# Side-chain replacements in a minibinder against a PqqD family protein

The binder covered a surface formed by several strands, an adjoining loop and neighbouring helices of its target, an HPr-rel-A system PqqD family protein from Bacteroidota. This surface mixed hydrophobic side chains with polar and charged ones. All structures and binding outcomes described here were computed, and none was measured experimentally.

Target sequence: MKINENLAISESGFLFNPSTGESFTVNPIGAEIIELMKEGKTEAEISEKIIKSYEVDIKTLQKDLHDFSEILRHHQLLDQYEETKN

Starting minibinder, 93 residues: MKKVRATMKIPKSYKPNDTLEVSVEMEIPDDVKVENAFVVPNFNKKDKTLTVTLYDMKTEKKIGTVEIKDYDEDKIRDRIYGLSHGQTIEEIN

Folding the sequences together gives this model.
Amino acid sequence: MKINENLAISESGFLFNPSTGESFTVNPIGAEIIELMKEGKTEAEISEKIIKSYEVDIKTLQKDLHDFSEILRHHQLLDQYEETKN
Amino acid sequence: MKKVRATMKIPKSYKPNDTLEVSVEMEIPDDVKVENAFVVPNFNKKDKTLTVTLYDMKTEKKIGTVEIKDYDEDKIRDRIYGLSHGQTIEEIN
Repeated sequence: MKINENLAISESGFLFNPSTGESFTVNPIGAEIIELMKEGKTEAEISEKIIKSYEVDIKTLQKDLHDFSEILRHHQLLDQYEETKN
Repeated sequence: MKKVRATMKIPKSYKPNDTLEVSVEMEIPDDVKVENAFVVPNFNKKDKTLTVTLYDMKTEKKIGTVEIKDYDEDKIRDRIYGLSHGQTIEEIN
């Protein structure tokens, strides 16, 4: 699962999707998560890095990360990436 | 300084229509164009404080902030990523 390559992100957390014309904002943690997604990191790798940098419970982080990914997908901010069985 | 009203939608779930609409007023420098501004909400559940900060997207500098203490919206889940969308920033007299 990978962030859409055309997604523009600022260091302040502003996101723009030129394909949809929609803009979003995230806080610093959200921006770091998106940068790690752009690097192709897995949810496990992202979770490990975020838990080291911030005071957050791992179960809360895993739930929020999954939720974040679904929101990003719904707004077409993730590239289509499917296993061969679909 | 000029007054602006920033309105944004904060997701309560992954569903796009399941949002909480938040509106705040603050003062920003007169020379900042509102079309170049964006807003970032941050909710601290521990303190029940919603902090809303405006940034200039060209300079990426903070141009205004407001804190809402005792923000009693138990529908806002404390999301670590702080996403918002549907932003509207308008000058008010």

In the starting model, the binder's Ser84 and Tyr81 formed backbone hydrogen bonds with target Thr25 and Asn27, respectively. Each mutant was compared with its parent, the best design up to that point, and all replacements were in the binder.

1. Y14V was predicted to be neutral. In a binder loop, Tyr14 had rested against the target's helical residues Glu70 and Ile71. The smaller valine kept both contacts and also reached target Asp67, but brought no clear advantage, so the parent was retained.

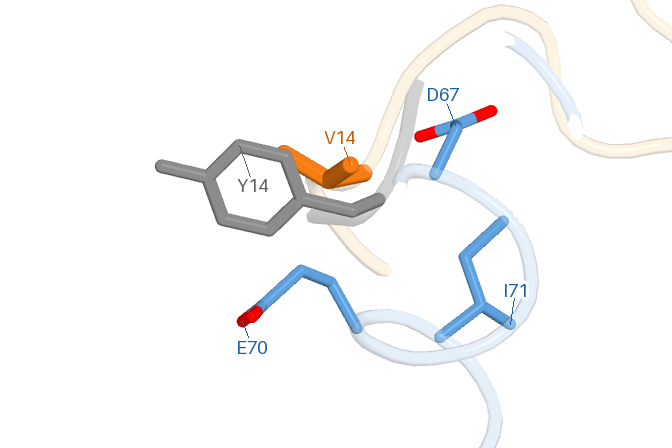
Y14V beside target Asp67, Glu70 and Ile71, with the old side chain gray, the new one orange and target residues blue. The close-ups each come from a single predicted structure, whose polar contacts are dashed; the text goes by what most predictions agree on, which may be fewer bonds.

2. P11I raised predicted affinity. Pro11, in the binder's first strand, had only grazed target Ile71, whereas isoleucine packed against both Ile71 and Phe24. A branched side chain that suits strands probably filled this hydrophobic patch better. Elsewhere, binder Asn42 gained a hydrogen bond to target Asn27, and binder Pro16 lost contact with target His74. This mutant became the parent.

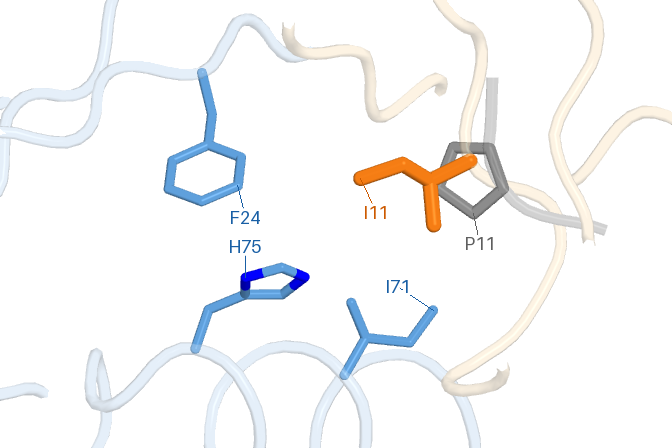
P11I with target Phe24, Ile71 and His75.

3. E60L gave a poorer predicted binder. The loop glutamate had hydrogen-bonded to target Ser12 and the backbone of Glu11, while leucine merely touched target Ser10. The lost bonds apparently outweighed any relief of repulsion between the glutamates.

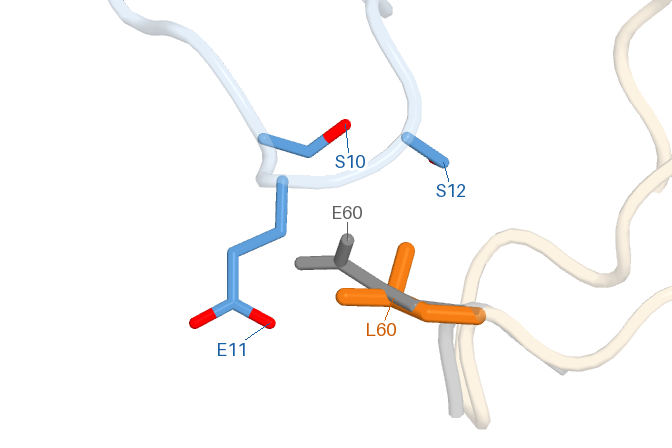
E60L with target Ser10, Glu11 and Ser12.

4. M57E left predicted affinity about the same. The binder's loop methionine had leaned on target Phe14, and glutamate found no stable partner, suggesting that this packing contributed little. The parent was kept.

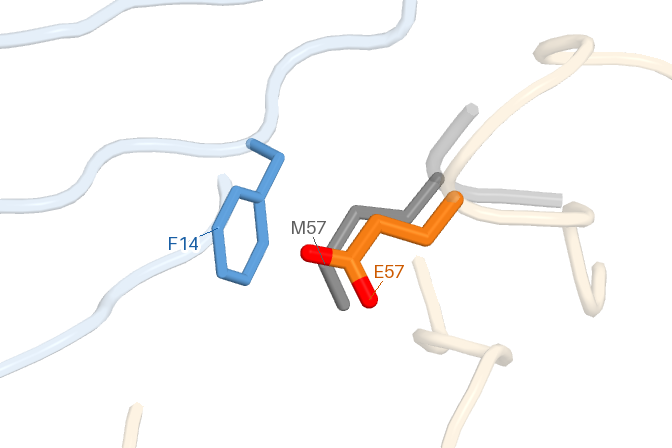
M57E beside target Phe14.

5. Y14V, now on the parent carrying Ile11, was predicted to be beneficial. Here tyrosine had contacted only target Ile71, whereas valine lay against Glu70, Ile71 and His74 along the helix. The contrast with the first mutant suggested that Ile11 had altered how this binder loop sat. Val14 was carried forward.

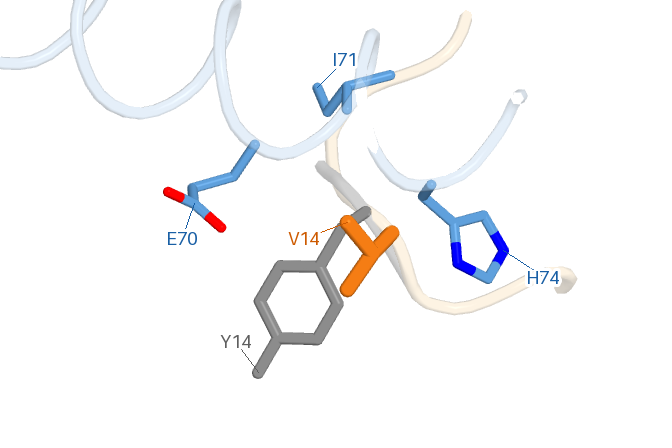
Y14V with target Glu70, Ile71 and His74.

6. K46S was level with the parent by the score. Serine removed the salt bridge from this binder loop to target Glu55 and formed nothing lasting in its place. Surface ion pairs often add little because water competes for both charges, which may have applied here.

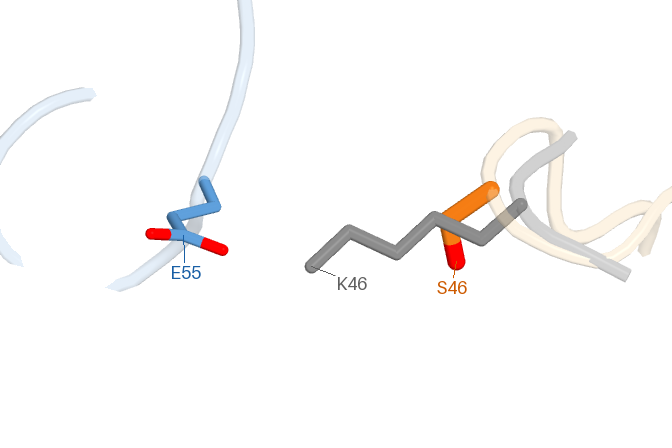
K46S beside target Glu55.

7. G82R was predicted to be deleterious. Gly82, in the binder's sixth strand, had only skimmed the target, while arginine packed against target Asn27 and formed backbone hydrogen bonds with it. However, binder Lys46 lost its salt bridge, and binder Glu60 lost its hold on target Glu11. The local contacts did not explain the decline, although these distant losses may have contributed.

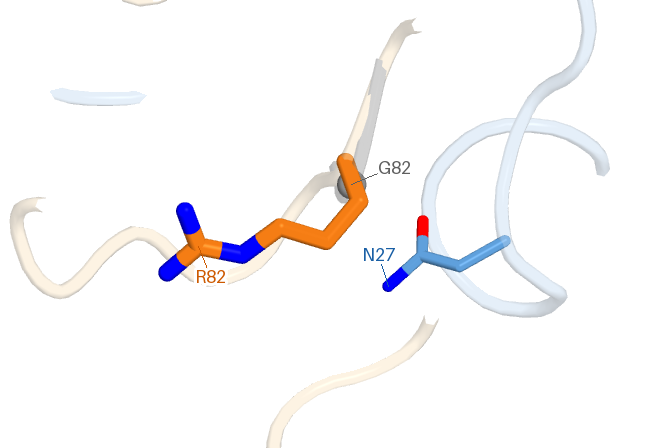
G82R beside target Asn27.

8. N17D made no appreciable difference to predicted binding. Neither asparagine nor aspartate at this loop position engaged the target consistently, and the replacement was not adopted.

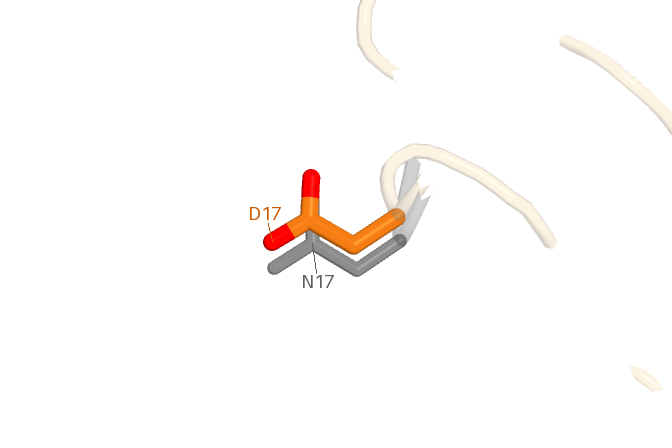
N17D, with no target residue near enough to be drawn.

9. K75E+G82Q produced a better predicted binder. Loop position 75 had no stable target contact before or after. Gln82 made the same kinds of contact with target Asn27 as arginine had, and added a side-chain hydrogen bond. Binder Ile11 also reached target His75, although binder Arg79 lost a salt bridge to target Asp64. Bonding between the glutamine and asparagine amides was a plausible source of the gain, but neither replacement was tested alone. Both entered the parent.

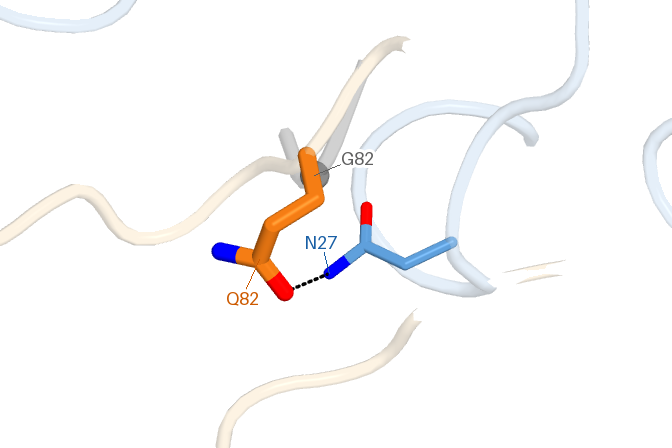
G82Q beside target Asn27.

10. H85Q was neutral in the prediction. Glutamine lay against target Phe24 as histidine had, so this position in the sixth strand did not appear to need a ring. His85 was retained.

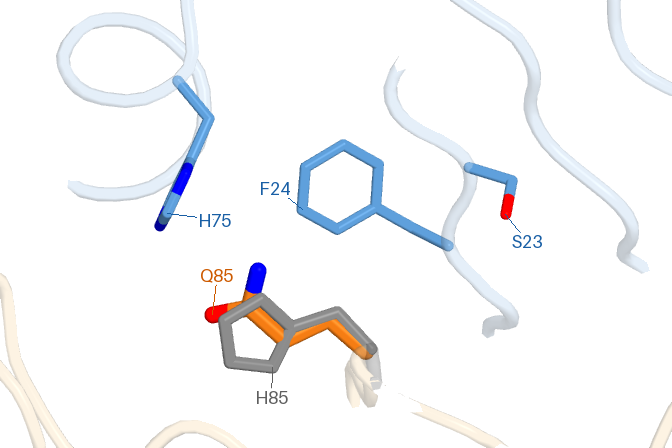
H85Q with target Ser23, Phe24 and His75.

11. With L83I, predicted affinity held steady. Both isomers reached from the sixth strand to target Phe24, Val26 and Phe68, a hydrophobic cluster that seemed to accept either branching pattern. The parent kept leucine.

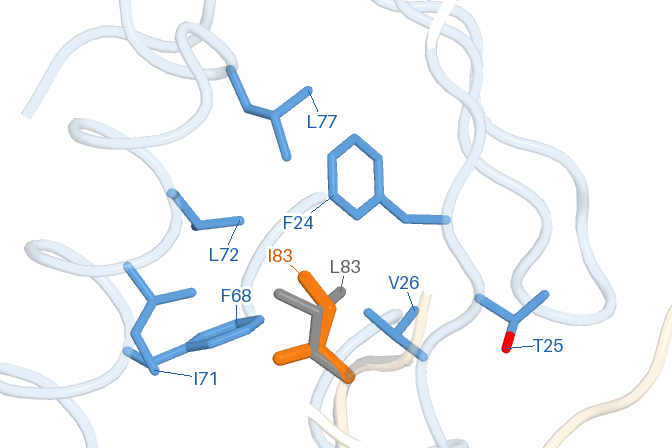
L83I among target residues including Phe24, Val26, Phe68 and Ile71.

12. N42D was equivalent to the parent by the score. In the binder's third strand, the similarly sized aspartate preserved the hydrogen bond to target Asn27 and the packing against Asn27 and Pro28. The charge appeared to be tolerated, but the replacement was not kept.

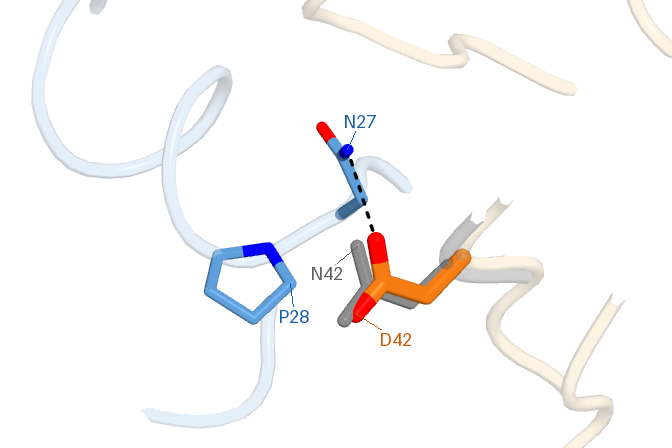
N42D with target Asn27 and Pro28.

13. Q82S+L83I lowered predicted affinity. Ser82 kept the backbone bonds to target Asn27 but lacked glutamine's side-chain hydrogen bond, while Ile83 maintained its hydrophobic contacts and added target Ile71. Because L83I alone had been neutral, serine was the likelier cause, perhaps being too short to make that bond.

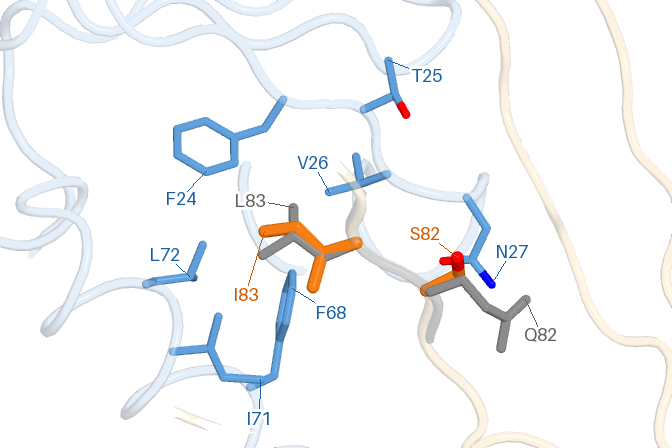
Q82S+L83I with target residues including Phe24, Val26, Asn27 and Phe68.

14. M57F+L83I was predicted to be neutral. Phenylalanine took over methionine's contact with target Phe14, and Ile83 met the same partners as leucine. An aromatic pairing at binder position 57 thus offered no evident advantage, and the parent stood.

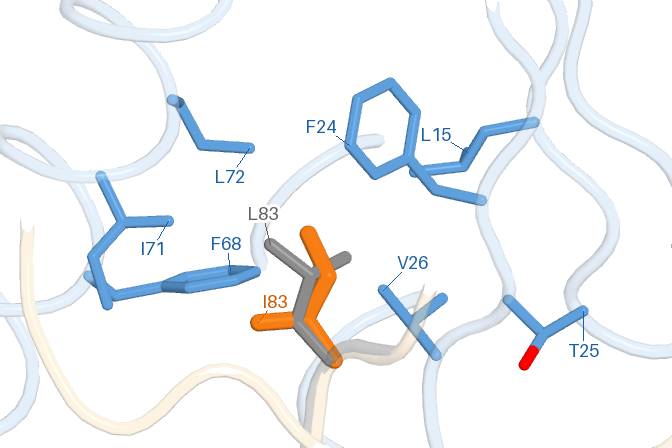
L83I with target residues including Leu15, Phe24, Val26 and Phe68.

15. R79I was inferior by the score. The binder's loop arginine had lain against target Asp64, which isoleucine scarcely reached. A long, positively charged side chain probably suited this acidic stretch of helix better, even though the parent showed no salt bridge there.

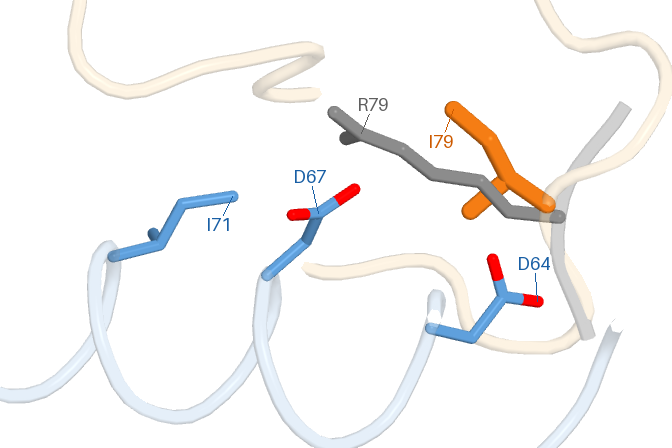
R79I with target Asp64, Asp67 and Ile71.

16. With F38L+E60I, predicted affinity fell. Leu38, in the binder's third strand, retained phenylalanine's contacts with target Ser12, Phe14 and Thr25, whereas binder Ile60 lost the hydrogen bonds to target Ser12. That loss echoed E60L, although a cost from the smaller residue at position 38 could not be excluded.

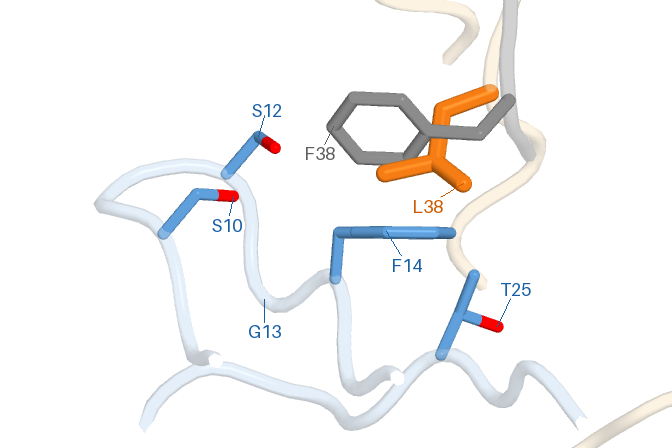
F38L with target residues including Ser12, Phe14 and Thr25.

17. I11M+F38Y was a poorer predicted binder. Met11 still touched target Phe24 and His75 but no longer Ile71. Binder Tyr38 kept the ring's contacts and added a hydrogen bond to target Ser10. Looser packing at position 11 or the cost of burying a hydroxyl could have been responsible, and the two were not separated.

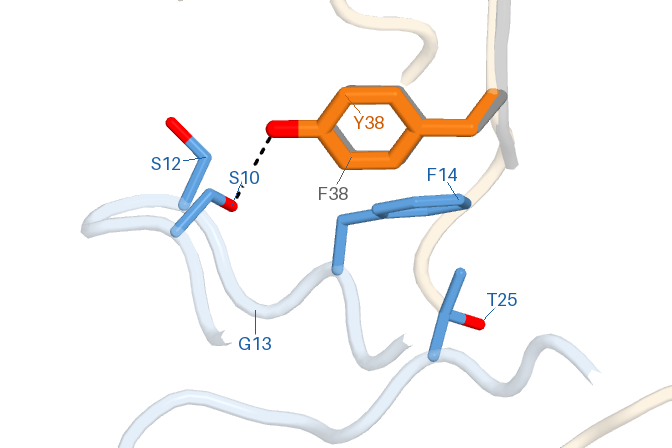
F38Y with target residues including Ser10, Ser12, Phe14 and Thr25.

The best design overall was mutant 9, which carried P11I+Y14V+K75E+G82Q. It was a far better predicted binder than the starting design, and its interface was modelled with confidence.

Final sequence: MKKVRATMKIIKSVKPNDTLEVSVEMEIPDDVKVENAFVVPNFNKKDKTLTVTLYDMKTEKKIGTVEIKDYDEDEIRDRIYQLSHGQTIEEIN

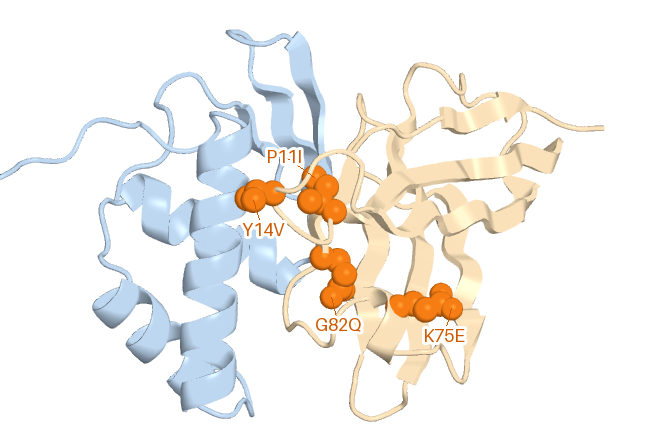
The final complex, with the target pale blue, the binder pale orange and side chains that differ from the start shown as orange spheres.

Taken together, the predictions favored a binder that paired its backbone with target Thr25 and Asn27 and covered the neighbouring hydrophobic surface. Binder Ile11 suited target Phe24 and Ile71, Val14 helped along the target helix once Ile11 was present, and either leucine or isoleucine served at binder position 83. Binder Phe38 covered target Ser12, Phe14 and Thr25, although its alternatives were tested only alongside other replacements.

Among the binder's polar positions, the predictions favored glutamine at 82 for target Asn27, glutamate at 60 for target Ser12, and arginine at 79 beside target Asp64. They argued against aliphatic residues at 60 or 79, arginine or probably serine at 82, and the combination of Met11 with Tyr38. Binder positions 17, 42, 46, 57 and 85 tolerated the replacements tried without predicted gain.